Fitting a nanobody to an acidic helix and its hydrophobic neighbors

How does a binder cover hydrophobic side chains when charged ones, which are costly to strip of water, lie right beside them? That was the problem on this DNA-binding protein from the Terrabacteria group, where a helix mixed aromatic and acidic residues next to a short, glycine-rich loop.

The target sequence, possibly one domain of the protein, was: MGAFERPLTCKQISERTGGAISAEAVRSFCHRGPRNHPLPHVRTGRSGKYIHIRPSVFDAWYEEEERRIAG

The starting nanobody was: QVQLQESGGGLVQAGGSLRLSCTASGRTFSYLTMGWFRQAPGKDREFVAAISASGSITDNAGSVKGRFTISRDNAKNTVYLQMNSLKPEDTAVYYCAAQPFFRGRPSEYYNYWGQGTQVTVSS

Co-folded model of the target and the binder:
């Protein structure tokens, strides 16, 4: 069972990590091609220029990216 | 910002055991790979061990494999180095260090460093 989870901006994700991951890095992860382990996100606005990421999605992605880099 | 503080160093006889601790300040600890490095007098700092943010991945230098165990407790913002079967050549200042992701062993990948704790192994 899932509860509503407020999506965060790239800056807010960076703040969640205490700055260990910069907002620019978070955006870069979102812009990866589909075969390069992109960070799942939603794009909003007519042009799709606003990026939002659920915190639980970021944390799961981070754990998997950790394994991906180590391997 | 992360501040790291080592503790648990001291004098121990060869063959003995010692456990080092490193406590991190701030809320970033759970996103950081934690590592231990050591530096003996007149030598370069060398990699000892690392553990991923989740704790699921560990890496140990060949010289300490089977003798040292790295672990972490994310609830306490603390990483540990259990050192068994200590030898005089393990004598060094031990540094706690941190990096995002599990990038590898080079010290250049580690962004945050503690002040160090002295370990002296006597015969």
């Amino acid at each position: 069972m899932g509860a509503f989870e407020r999506p965060l901006t790239c800056k807010q994700i960076s703040e969640r990590t205490g700055g260990a991951i910069s907002a620019e890095a978070v955006r870069s992860f979102c812009h990866r091609g589909p075969r390069n382990h992109p960070l799942p996100h939603v794009r909003t606005g007519r042009s799709g220029k606003y990026i939002h990421i659920r915190p639980s999605v970021f944390d799961a992605w981070y754990e998997e990216e950790e394994r991906r880099i180590a391997g | 910002q992360v501040q790291l503080q080592e503790s648990g160093g001291g004098l121990v006889q060869a063959g003995g055991s010692l456990r080092l601790s490193c406590t991190a300040s701030g809320r970033t600890f759970s996103y950081l790979t934690m590592g231990w490095f050591r530096q003996a007098p007149g030598k370069d700092r060398e990699f000892v061990a690392a553990i991923s943010a989740s704790g699921s991945i560990t890496d140990n230098a060949g010289s300490v494999k089977g003798r040292f165990t790295i672990s972490r407790d994310n609830a306490k913002n603390t990483v540990y180095l259990q050192m068994n079967s200590l030898k005089p050549e393990d004598t060094a200042v031990y540094y706690c260090a941190a990096q995002p992701f599990f990038r590898g062993r080079p010290s250049e990948y580690y962004n945050y460093w503690g002040q160090g704790t002295q370990v002296t192994v006597s015969s």

All structures and binding outcomes here were computed, and none was checked by experiment. Numbering runs sequentially along each chain, without an antibody scheme. Each candidate was made from the best design so far, called the template.

At the start, the binder's CDR1 lay against the target's loop and nearby aromatics, CDR2 faced target E63, E66 and R67, and CDR3 covered a largely hydrophobic patch.

The first candidate carried I57P in CDR2, and predicted binding was reduced. I57 had rested against target R67, whereas the variant could not be placed reliably. Proline restricts the backbone and removes its amide hydrogen, so it may have distorted CDR2.

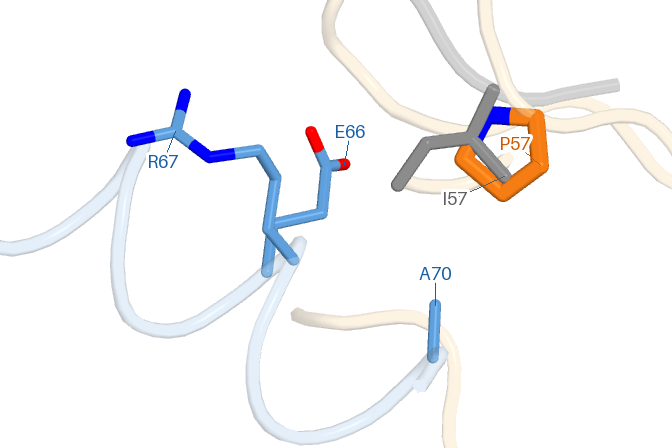
I57P is shown near target E66, R67 and A70, with the old side chain gray, the new one orange and target residues blue. The close-ups each come from a single predicted structure, whose polar contacts are dashed; the description keeps to bonds found in a majority of the models.

Combining S54N in CDR2 with G104Y and N111T in CDR3 lowered predicted affinity. Only S54 had held a steady contact, with target E63. No dependable pose emerged to show which mutation was responsible.

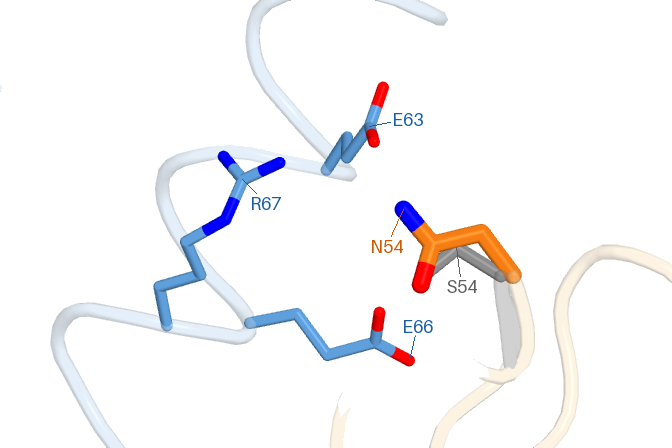
S54N is overlaid on the template's pose beside target E63, E66 and R67.

With Y31V in CDR1 and R103T and Y112H in CDR3, predicted binding was again reduced. Y31 had hydrogen-bonded to target R16 and D59 and nestled against T17, F58 and Y62, while the other two merely grazed the target. Losing the ring was a plausible cause, though the new pose was uncertain.

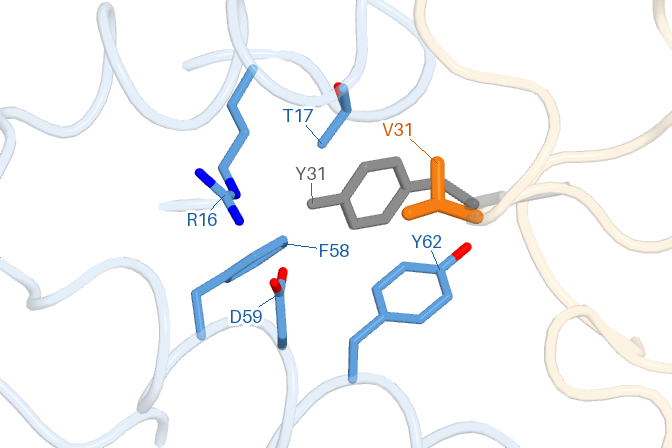
Y31V is laid onto the template's pose among target R16, T17, F58, D59 and Y62.

Next came Y31F with P100I in CDR3, which left predicted binding essentially unchanged. Lacking the hydroxyl, F31 lost the hydrogen bonds to target R16 and D59 but stayed against T17, F58 and Y62. I100 pressed on target A20, I21 and Y62, which proline had only brushed. Gains and losses may have cancelled, and the template stayed.

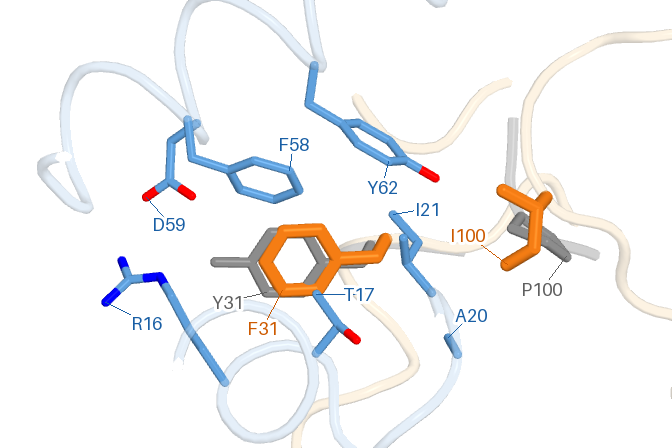
Y31F and P100I appear with target R16, A20, I21, F58, D59 and Y62.

Predicted affinity was lower for T28I and L32R in CDR1 with S56G in CDR2. T28 had sat against target T17 and G18, while L32 and S56 had skimmed target A20 and R67, respectively. The variant had no trustworthy pose, so crowding at the target's loop was only a possibility.

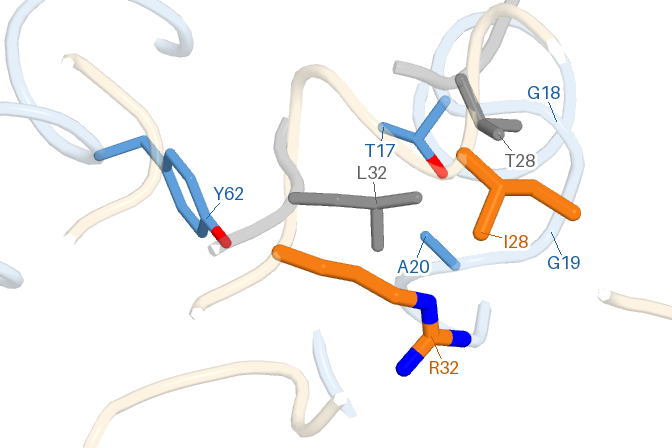
T28I and L32R face target T17, G18, G19, A20 and Y62.

A53S in CDR2 with N111Q in CDR3 improved predicted binding. Position 53 kept its backbone hydrogen bond to target E66, and the new hydroxyl added a side-chain bond to the same residue. Q111 made only glancing contact with target A20. A small donor beside a carboxylate seemed the likelier explanation, although neither mutation was tested alone. Both entered the template.

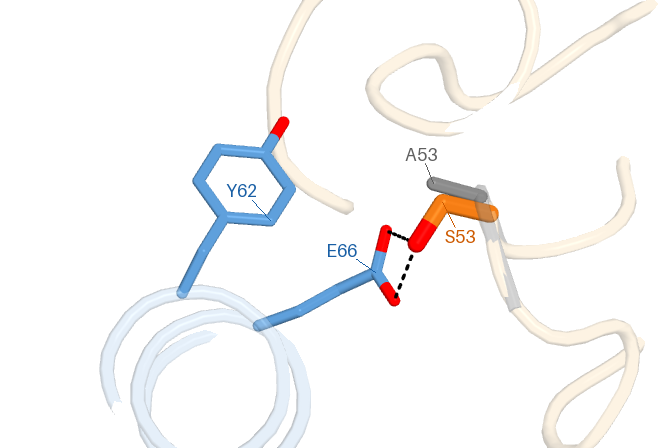
A53S sits beside target Y62 and E66.

On this new template, T28L, L32E and S53E gave much lower predicted affinity. No reliable pose remained. S53E put a negative charge where serine had bonded to target E66, which suggested repulsion, but the two mutations facing the target's loop could also have contributed.

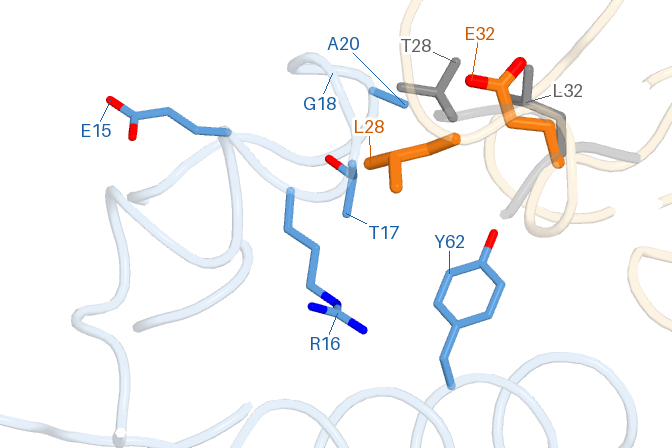
T28L and L32E are overlaid on the template's pose near target T17, G18, A20 and Y62.

The CDR2 pair S52H and S53H sharply reduced predicted binding. Both serines had fitted against target E66, and the variant found no convincing placement. There was probably too little room for two imidazole rings.

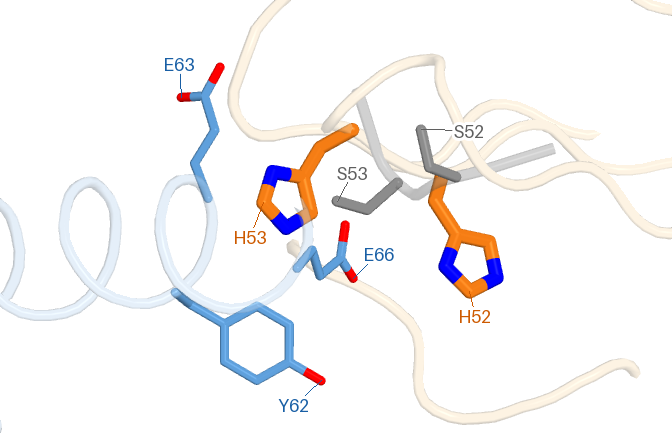
S52H and S53H are drawn with target Y62, E63 and E66.

After R27K in CDR1, predicted affinity was about the same. Neither arginine nor lysine engaged the target steadily, consistent with a neutral exchange, and R27 was retained.

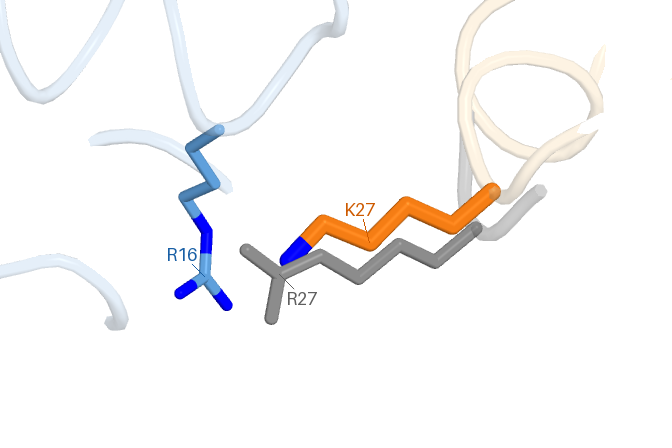
R27K is shown with target R16.

A candidate bearing S53A, S54T and the CDR3 mutation F102L had far lower predicted affinity. A53 kept only its backbone bond to target E66, and binder T33 lost the hydrogen bond it had made to that glutamate in the template. F102 had covered target A70, whereas leucine scarcely reached target I69. Closer contact between T54 and target E63 evidently did not compensate.

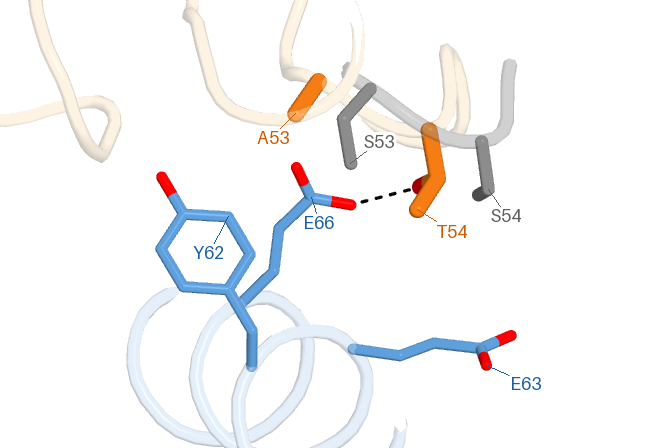
S53A and S54T lie near target Y62, E63 and E66.

Predicted binding was also greatly reduced by S52T, I57P and F101I. In CDR3, F101 had been surrounded by target I21, F29, W61, Y62, E65 and I69. Isoleucine might have filled that space poorly, but the pose was unresolved, threonine added bulk beside target E66, and I57P had already been unfavorable alone.

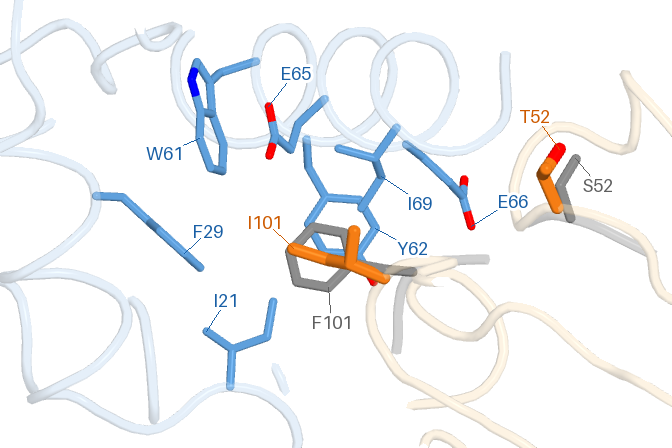
F101I and S52T appear with target I21, F29, W61, Y62, E65, E66 and I69.

S53D together with F102Y made predicted affinity much lower. The original residues had contacted target E66 and A70, respectively, and the variant could not be positioned with confidence. Another acid facing E66 again suggested repulsion, though the tyrosine's added hydroxyl could not be excluded.

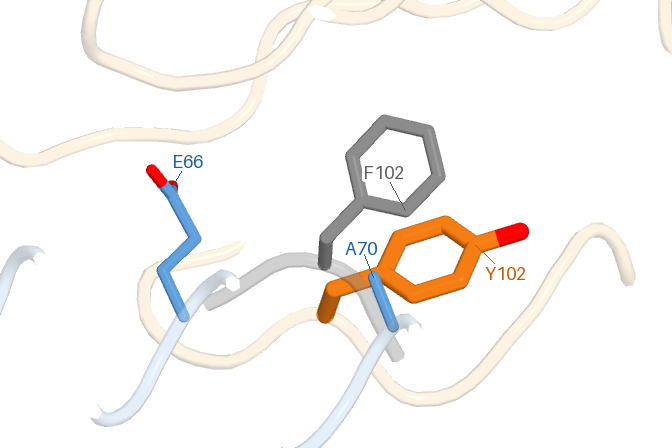
F102Y is laid onto the template's pose near target E66 and A70.

Y31G, on its own, strongly reduced predicted binding. Glycine removed the whole side chain that had spanned target R16, T17, F58, D59 and Y62, and no clear pose survived. Since phenylalanine had been tolerated alongside P100I, the ring probably mattered more than its hydroxyl.

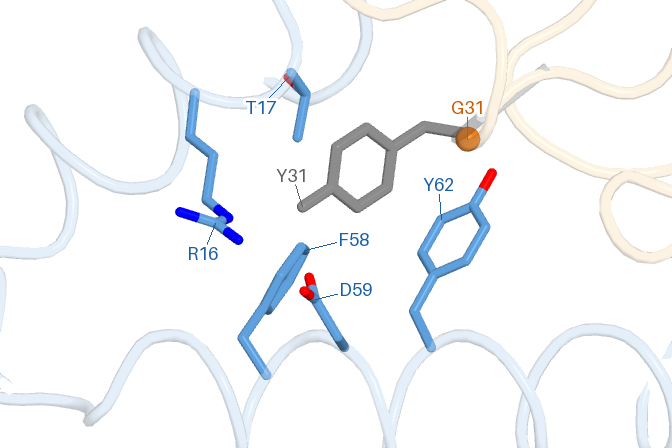
Y31G is overlaid on the template's pose among target R16, T17, F58, D59 and Y62.

With T28S, predicted affinity was higher. Threonine had leaned on target T17 and G18, while serine leaned only on G18, so the contacts did not explain the gain. Perhaps shedding a methyl group eased the fit against the loop. S28 was carried forward.

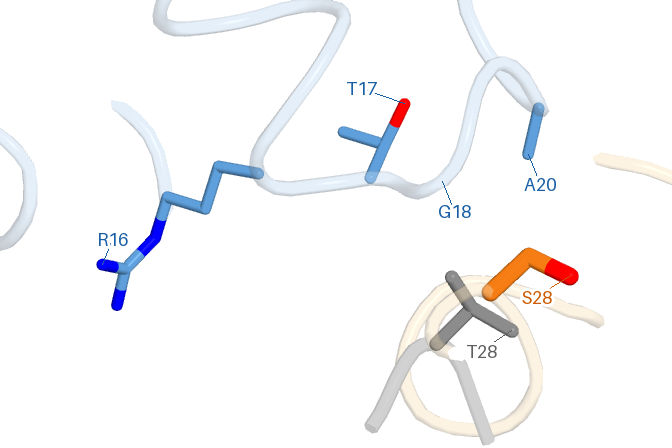
T28S faces target R16, T17, G18 and A20.

The single CDR3 mutation R103V lowered predicted affinity greatly. In the template, arginine lay along target I69, which the shorter valine hardly touched. Reach may have mattered, but this small contact change did not fully account for so large an effect.

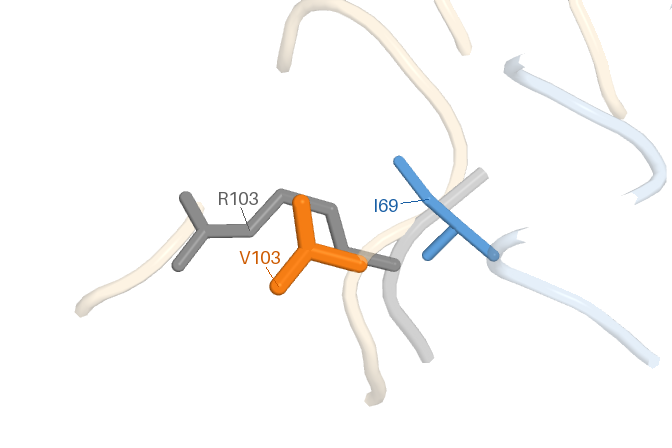
R103V is drawn beside target I69.

Pairing Y31W with P100V left predicted binding about level. Tryptophan kept contact with target T17, F58 and Y62 but gave up the hydrogen bonds to R16 and D59, and V100 settled on target I21. Binder R27 and S53 gained hydrogen bonds to the target's E15 backbone and Y62, respectively. Meanwhile F101 traded target I21 for E66 and lost its backbone bond to Y62, and F102 left target A70. The changes apparently balanced, and the template was kept.

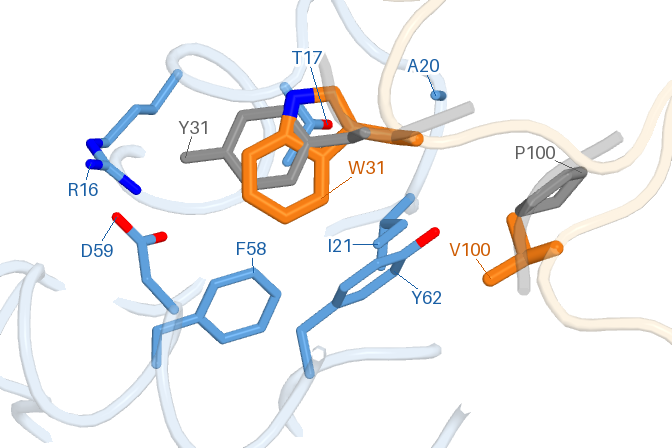
Y31W and P100V appear with target R16, T17, I21, F58, D59 and Y62.

For F101L, predicted binding was reduced. Leucine still met target F29, Y62, E65 and I69 and added E66, but no longer reached I21 or W61. Elsewhere, binder R27 and I57 gained contacts while Y31 loosened against target R16. The broad phenyl ring seemed to fill this patch better.

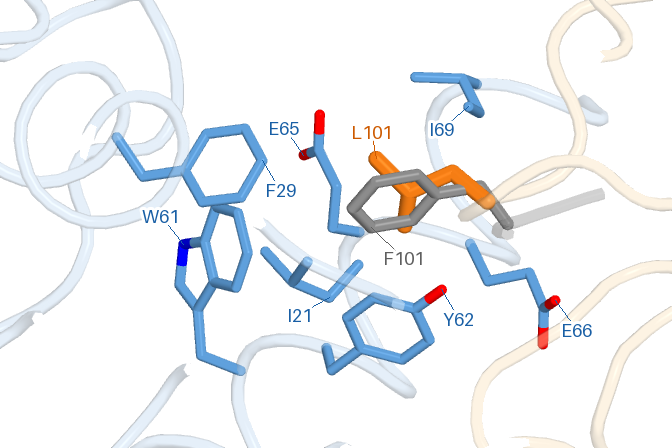
F101L sits among target I21, F29, W61, Y62, E65, E66 and I69.

Y31F, S53Y and I57V together gave far lower predicted affinity. Although no credible pose emerged, tyrosine at 53 was a reasonable suspect, because every candidate with something larger than serine there, next to target E66, had fared badly. Shortening I57 beside target R67 may have added to the cost.

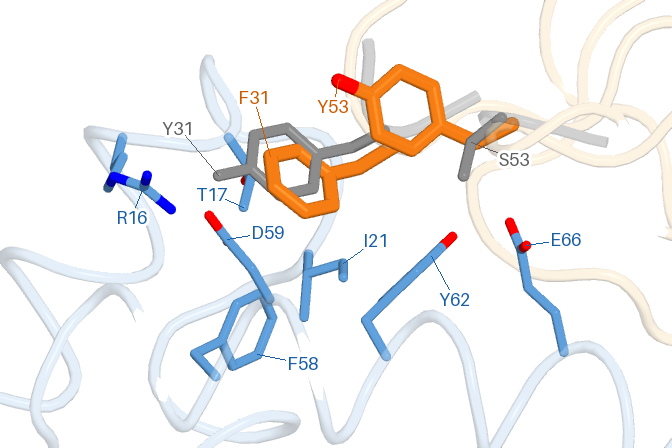
Y31F and S53Y are shown with target R16, T17, F58, D59, Y62 and E66.

When Y31W, S54R and P100V were combined, predicted binding improved. Serine had only brushed target E63, but R54 lay against it and formed a salt bridge. W31 covered target R16, T17, F58 and Y62, and V100 made only light contacts. Because Y31W with P100V had been neutral on the same template, the gain pointed to arginine in this setting, probably through charge pairing. All three mutations were kept.

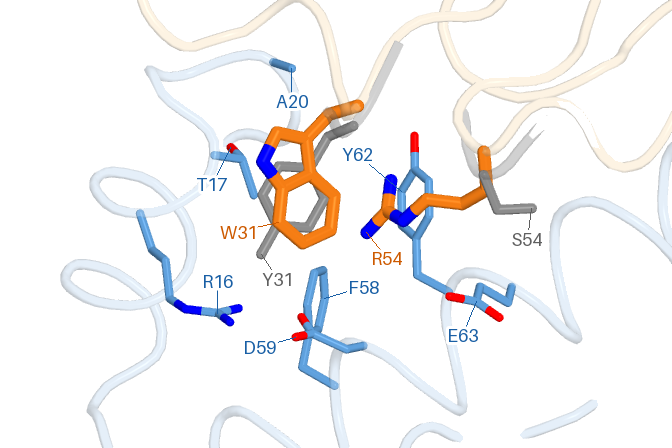
Y31W and S54R appear with target R16, T17, F58, D59, Y62 and E63.

That candidate was the best overall, with much higher predicted affinity than the start and a confidently modelled interface. It carried T28S, Y31W, A53S, S54R, P100V and N111Q, and its sequence was: QVQLQESGGGLVQAGGSLRLSCTASGRSFSWLTMGWFRQAPGKDREFVAAISSRGSITDNAGSVKGRFTISRDNAKNTVYLQMNSLKPEDTAVYYCAAQVFFRGRPSEYYQYWGQGTQVTVSS

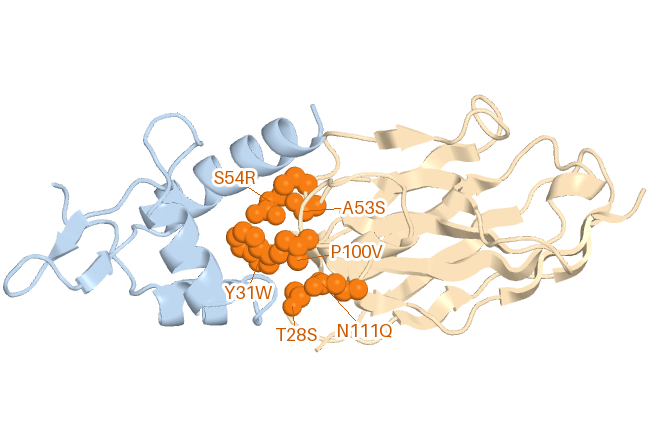
The final complex is shown with the target pale blue, the binder pale orange and side chains that differ from the start as orange spheres.

So what did this target want from a binder? The predictions favored two aromatic anchors: tyrosine, tryptophan or probably phenylalanine at 31 against target T17, F58 and Y62, and phenylalanine at 101 against target F29, Y62 and I69. Along the acidic helix, they favored small hydroxyl residues at 33, 52 and 53 around target E66, and arginine at 54 opposite target E63. Serine suited position 28, where it hydrogen-bonded to the backbone of target T17 and G18 in the final model, and binder I57, F102 and R103 were best retained.

The predictions disfavored removing either anchor's ring, placing proline at 57 or shortening R103 to valine. Bulky or acidic side chains facing target E66 also looked worth avoiding, although that lesson came only from combined mutations.